The target is an ArsR family transcriptional regulator from the TACK group.

Target sequence: MEPILEILKDGKWHSIKEIEEKTKLHEYKLQIIIGFLTNFNFVEMRKDRGEIKAAPDFLRIIRTEKPK

Starting nanobody sequence: QVQLQESGGGLVQAGGSLRLSCAASGGTFSIFDVGWFRQAPGKEREFVAASDLRSGSTYYADSVRGRFTISRDNAKNTVYLEMNSLKPEDTAVYYCAAETTFKFTVTRPEDYSFWGQGTQVTVSS

Modelled complex:
């Protein structure tokens, strides 16, 4: 979770492939985590590119959270 | 299991319009994504359009953007593909596809577990 939040802090679109490479998480774990984030509207998705970014309200939260 | 039935294909002159229908049955409340693909003779099946039924987001291949519109009628469990300004290169068998699990993308055939039989669209010059 924490490595994904660090990637999302810039408020930009990130591909699932980029996230997988940077976090070293298996795809099935990313499906669970990102599925959860999407279900609660914490991220926006564009499925024609396989990309996510933090939704505005969530971006504010993760930018104030200290790294763990 | 989800079952899909396409209809509305046919022969039309270039510049014309058709509306394809994809009627879904069997577990339709669990569908996350519906997509349209097409396959011309000698070519691989290619992405045309998709709808994420939970968010309402729609997606289009660049070759059809602005000409095709995907829509749905939840009361009829039916997804439509309105095709306008048709060109001879749109000639293909059109397939409806559906997926019942969370996926990161909608543009690949492997993103979908359930497929219809296809309907022929032929655009004459």
């Amino acid at each position: 979770m924490e490595p994904i939040l660090e990637i999302l802090k810039d408020g930009k679109w990130h591909s699932i492939k980029e996230i997988e490479e940077k976090t070293k998480l298996h795809e099935y774990k990313l499906q669970i985590i990102i599925g959860f984030l999407t279900n609660f509207n914490f991220v926006e998705m564009r499925k024609d590119r396989g990309e996510i970014k933090a939704a505005p309200d969530f971006l504010r939260i993760i930018r104030t959270e200290k790294p763990k | 299991q989800v079952q899909l039935q396409e209809s509305g294909g046919g022969l039309v002159q270039a510049g014309g319009s058709l509306r394809l229908s994809c009627a879904a049955s069997g577990g339709t409340f669990s569908i996350f994504d519906v997509g349209w693909f097409r396959q011309a003779p000698g070519k691989e099946r290619e992405f045309v359009a998709a709808s994420d039924l939970r968010s309402g987001s729609t997606y289009y291949a660049d070759s059809v953007r602005g000409r095709f519109t995907i829509s749905r009628d939840n009361a009829k469990n039916t997804v439509y593909l309105e095709m306008n300004s048709l060109k001879p290169e749109d000639t293909a068998v059109y397939y409806c596809a559906a997926e019942t699990t969370f996926k990161f993308t909608v543009t690949r055939p492997e993103d979908y577990s359930f497929w219809g039989q296809g309907t022929q669209v032929t655009v004459s010059s």

All structures and binding effects described here are model predictions, and experiments might show something different.

Round 1 makes D52L/Y59F in the nanobody's CDR2, and the pair is computed to be strongly unfavorable. Leu52 still touches target Lys47 but cannot form the salt bridge that Asp52 made. Phe59, lacking the tyrosine hydroxyl, loses a hydrogen bond to the Lys47 backbone, and its packing shrinks from target Arg46, Lys47 and Asp48 to Asp48 alone. Either loss could matter, and the starting design remains the current lead.

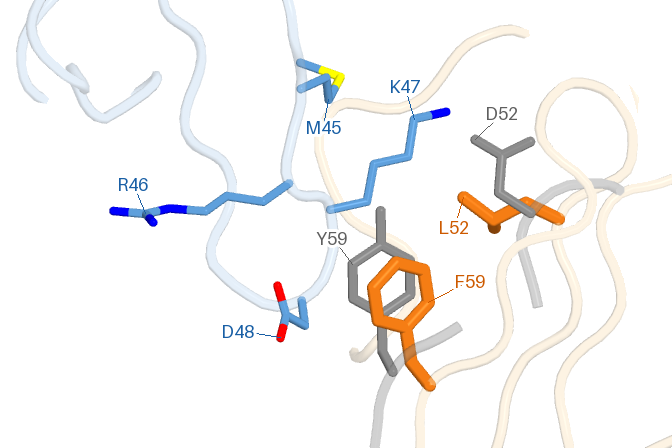
D52L/Y59F near target Arg46, Lys47 and Asp48, with old side chains in gray, new ones in orange and target residues in blue. Here and below, any dashes link polar atoms that lie close in one sampled model; a bond that most other predictions lack is treated as absent in the text.

Round 2 tries V106I in CDR3, which is computed to be neutral and is not kept. Both residues pack against target Lys47 and form a backbone-to-backbone hydrogen bond with it, so the extra carbon seems to add nothing.

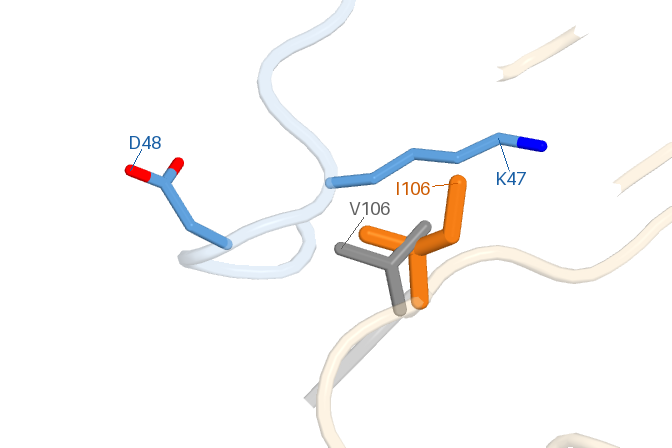
V106I beside target Lys47 and Asp48.

In round 3, F102L is computed to be favorable and enters the current lead. Phe102 lay across target Ile34, Gly35, Thr38 and Met45. The smaller leucine keeps Ile34 and Met45 and gains both packing and a backbone hydrogen bond with target Gln31, which may outweigh what it gives up.

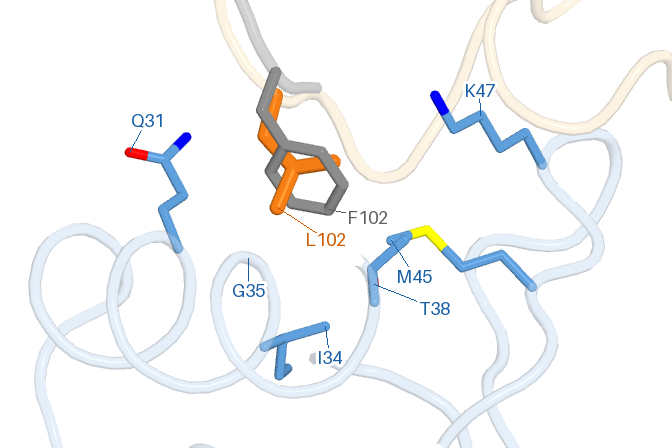
F102L among target Gln31, Ile34, Gly35, Thr38 and Met45.

F104L, in round 4, is computed to be highly unfavorable and is dropped. Leu104 still meets target Ile16, Gln31 and Ile34 but no longer reaches Leu30. Binder Leu102 also loses its packing against target Gln31 and Met45, and binder Arg54 its hydrogen bond to target Asn39. A new salt bridge from binder Arg108 to target Glu27 apparently cannot offset this loosening.

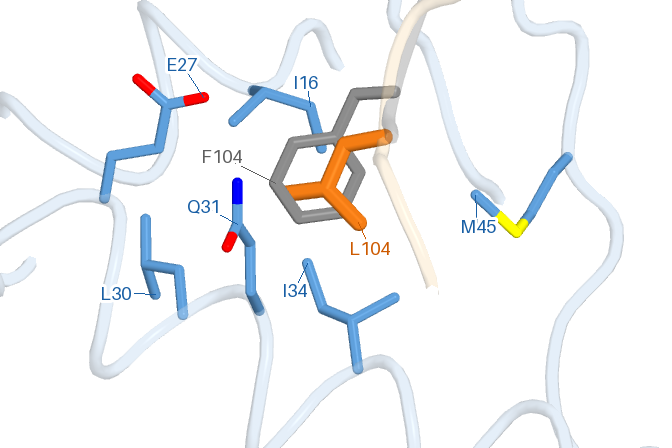
F104L with target Ile16, Leu30, Gln31 and Ile34.

Round 5 combines K103R/F104L/T105Y, a set that is computed to be favorable and becomes the current lead. Where Thr105 only grazed the target, Tyr105 rests on target Ile16 and Gly50. Arg103 preserves a backbone hydrogen bond to target Lys47, and this time Leu104 does reach target Leu30. Binder Arg108 pairs with target Glu27, while binder Leu102 shifts from target Gln31, Ile34 and Met45 to Gly35 and Thr38. The new ring may help the neighboring leucine fit, although this round cannot separate the substitutions.

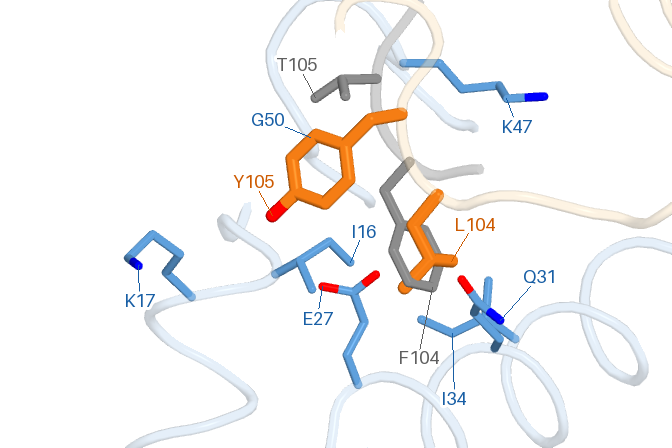
F104L/T105Y near target Ile16, Gln31, Ile34 and Gly50.

Round 6 brings L102F/S113A, which is computed to be favorable, and both substitutions are carried forward. The restored Phe102 spans target Gln31, Ile34, Gly35, Thr38 and Met45, and its backbone hydrogen-bonds to Gln31. Binder Leu104 trades target Leu30 for Glu27. Position 113 has no lasting contact before or after, so the ring's broader coverage is the likelier cause. Set beside round 3, this suggests that the preference at 102 depends on the rest of the loop.

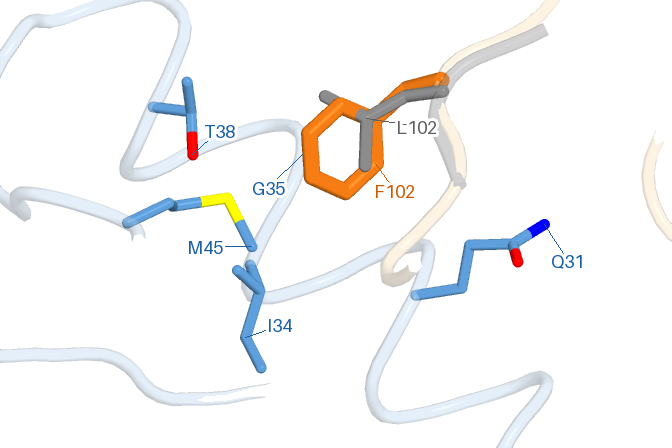
L102F against target Gln31, Ile34, Gly35, Thr38 and Met45.

For D52N/Y59W/F102H in round 7, the effect is computed to be strongly unfavorable, so the current lead stands. Uncharged Asn52 forfeits the salt bridge to target Lys47, Trp59 loses target Arg46, and the more polar His102 stops packing against target Gln31 and Thr38. Any of these could contribute.

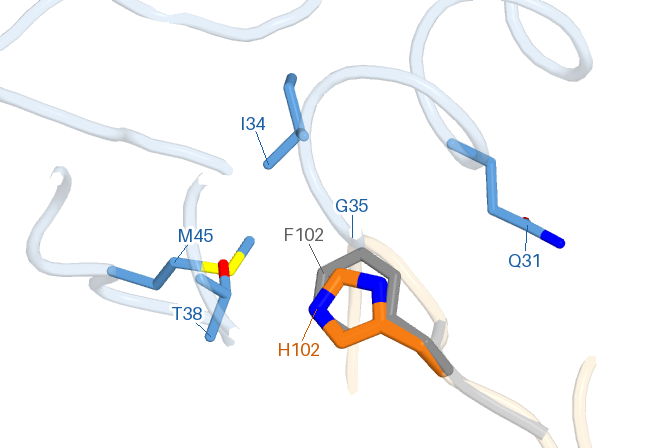
F102H facing target Gln31, Ile34, Thr38 and Met45.

Round 8 tests Y59K/Y105F/T107S, which is computed to be very unfavorable and is discarded. In the current lead, these positions cover target Ile16, Arg46, Lys47, Asp48 and Gly50. The variant cannot be placed reliably on the target, so there are no new contacts to explain the result.

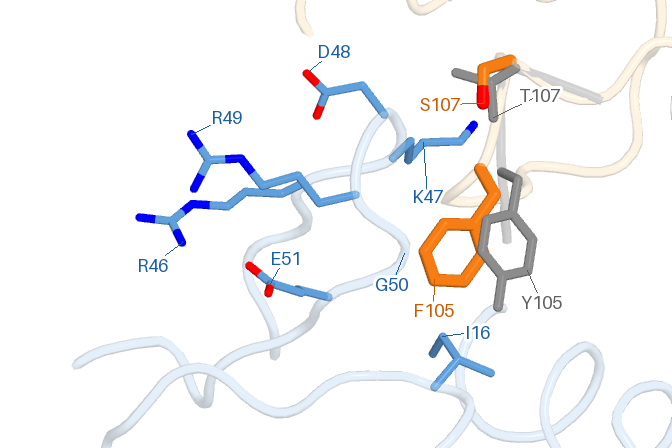
Y105F/T107S, overlaid on the earlier design's pose, near target Ile16, Asp48 and Gly50.

T101R/L104F follows in round 9; it is computed to be unfavorable and is not adopted. Neither residue at 101 holds a steady contact. Phe104 adds target Leu30, but binder Tyr105 leaves target Ile16 for Arg49, binder Phe102 loses its hydrogen bond to target Gln31, and binder Val106 lets go of target Asp48. The larger ring may displace its neighbors, at a cost that a regained hydrogen bond from binder Tyr59 to target Lys47 does not cover.

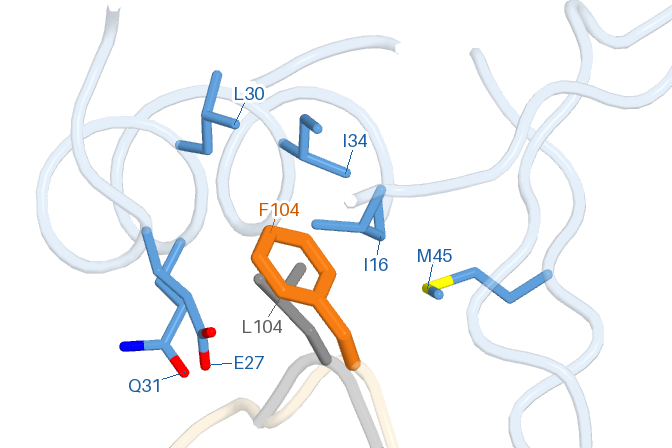
L104F among target Ile16, Glu27, Leu30, Gln31 and Ile34.

In round 10, D52E is computed to make little difference, and Asp52 stays. The longer glutamate keeps the salt bridge to target Lys47 and packs against it, but binder Asp33 loses its own bridge to that lysine. Gain and loss may roughly cancel.

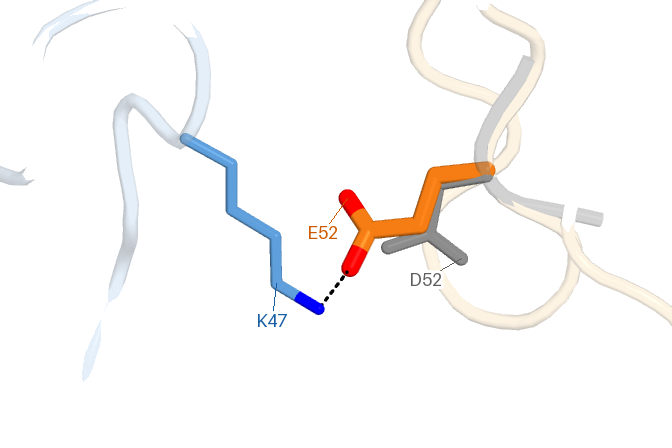
D52E next to target Lys47.

Round 11 introduces V106H, which is computed to be sharply unfavorable and is set aside. Histidine still touches target Lys47 and Asp48 and hydrogen-bonds to the Lys47 backbone, but the backbone-to-backbone pairing is gone. Binder Phe102 loses its hydrogen bond to target Gln31 and binder Tyr105 its contact with target Gly50, suggesting that the bulkier residue disturbs the loop.

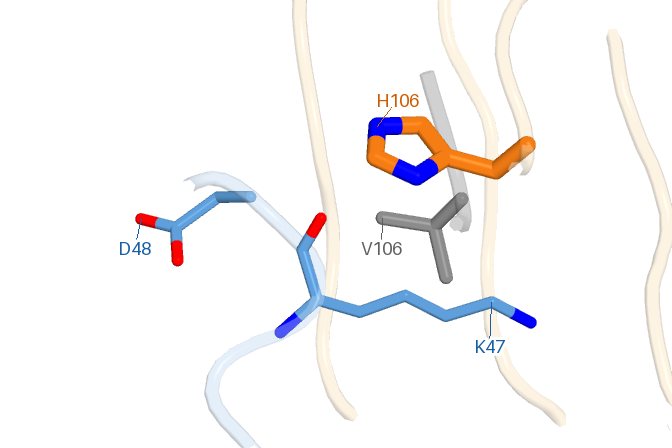
V106H alongside target Lys47 and Asp48.

The round 12 substitution, Y105R, is computed to be strongly unfavorable, leaving the current lead unchanged. Arginine keeps target Ile16 and gains a salt bridge to target Glu27, but gives up Gly50, and binder Phe102 again loses its bond to target Gln31. An added charge pair seems a poor exchange for the flat aromatic ring.

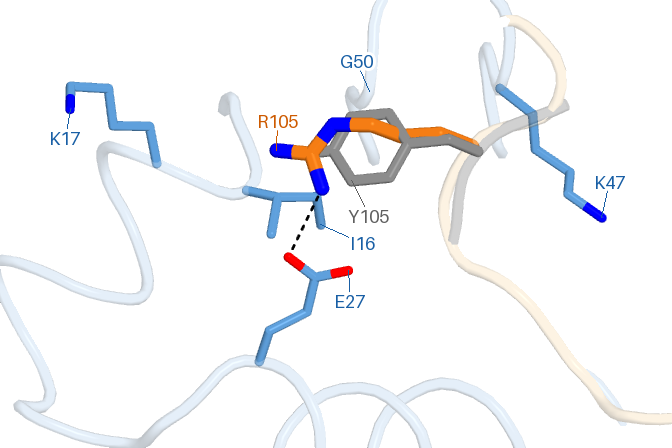
Y105R with target Ile16, Glu27 and Gly50.

Round 13 applies F29S/L104F/Y105T, and the combination is computed to be highly unfavorable. Binder position 29 makes no stable contact either way. Phe104 reaches target Leu30, but Thr105 loses target Ile16 and only brushes Lys47 and Gly50, while the bridge from binder Arg108 to target Glu27 breaks. Removing the tyrosine is a plausible cause, though not an isolated one. None of these substitutions is kept.

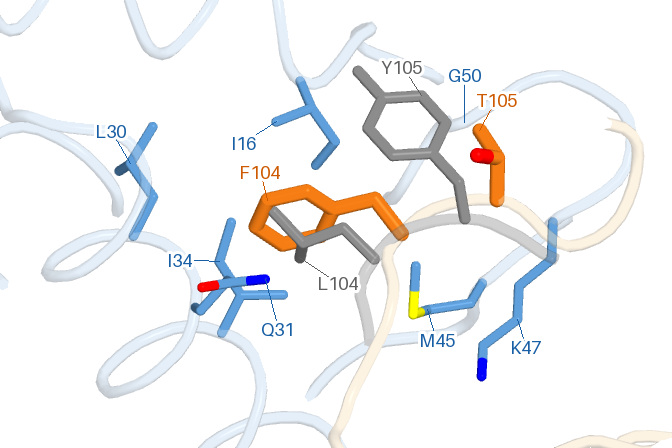
L104F/Y105T near target Ile16, Leu30, Lys47 and Gly50.

With V106E in round 14, the change is computed to be very unfavorable, so valine remains. Glu106 retains the backbone pairing with target Lys47 and adds a salt bridge to it, but loses target Asp48, and binder Asp33 loses its bridge. The new acid probably competes for a lysine that is already served, and Asp48 may repel it.

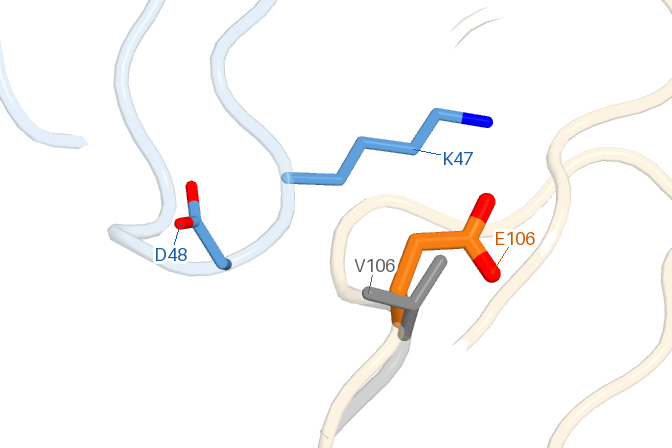
V106E beside target Lys47 and Asp48.

Round 15 makes T107V, which is computed to be about neutral and is not retained. Valine has a similar shape to threonine and likewise rests on target Asp48, so the hydroxyl appears dispensable.

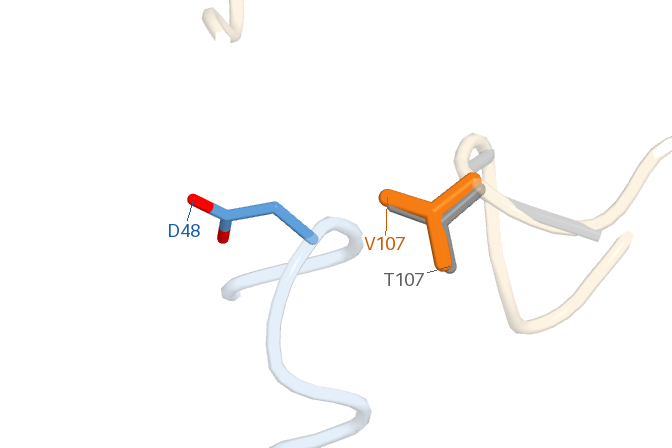
T107V against target Asp48.

In round 16, T101R/R103S/Y105S is computed to be strongly unfavorable and is rejected. Arg101 finds no steady partner, and Ser103 keeps the backbone hydrogen bond to target Lys47. Ser105 loses target Ile16 and Gly50, binder Leu104 loses target Glu27, and binder Val106 loses both Asp48 and its backbone pairing with Lys47. This fits a role for Tyr105 in bracing the loop, although the other substitutions may contribute.

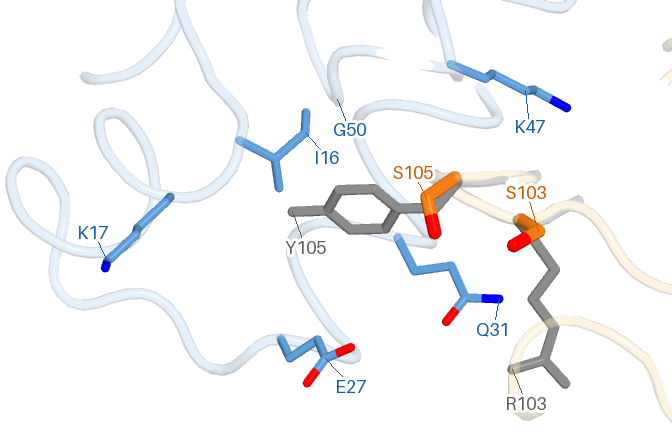
R103S/Y105S near target Ile16, Glu27, Lys47 and Gly50.

The best design overall is the lead from round 6. It carries K103R/F104L/T105Y/S113A and is computed to be far more favorable than the start.

Final nanobody sequence: QVQLQESGGGLVQAGGSLRLSCAASGGTFSIFDVGWFRQAPGKEREFVAASDLRSGSTYYADSVRGRFTISRDNAKNTVYLEMNSLKPEDTAVYYCAAETTFRLYVTRPEDYAFWGQGTQVTVSS

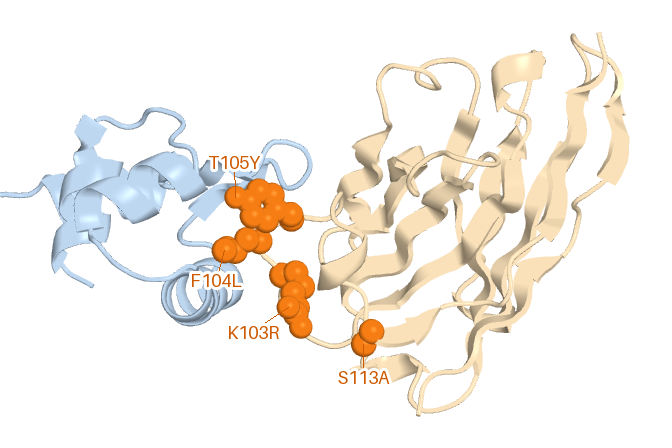
The final complex, with the target in pale blue, the binder in pale orange and side chains that differ from the start as orange spheres.

The predictions favor a binder that surrounds target Lys47 and covers the largely hydrophobic surface formed by target Ile16, Met45 and the helix from Glu27 to Thr38. Around the lysine, they favor acids at binder positions 33 and 52, with aspartate or glutamate acceptable at 52, and backbone hydrogen bonds from 103 and 106. Position 106 suits valine or isoleucine, and 107 suits threonine or valine. Binder Tyr59 is worth keeping against target Arg46 to Asp48, although it was only ever replaced in combination.

On the hydrophobic surface, the predictions favor binder Phe102, Leu104 and Tyr105 together, with binder Arg108 bridging to target Glu27 at the edge. These positions are best judged as a group, since leucine at 104 is computed to be highly unfavorable alone yet belongs to the best design alongside Arg103 and Tyr105. The predictions argue against histidine or glutamate at 106 and arginine at 105 and, on the weaker evidence of combined substitutions, against small polar residues at 105 or an uncharged residue at 52. They favor preserving the existing packing and backbone bonds over adding a salt bridge that disturbs them.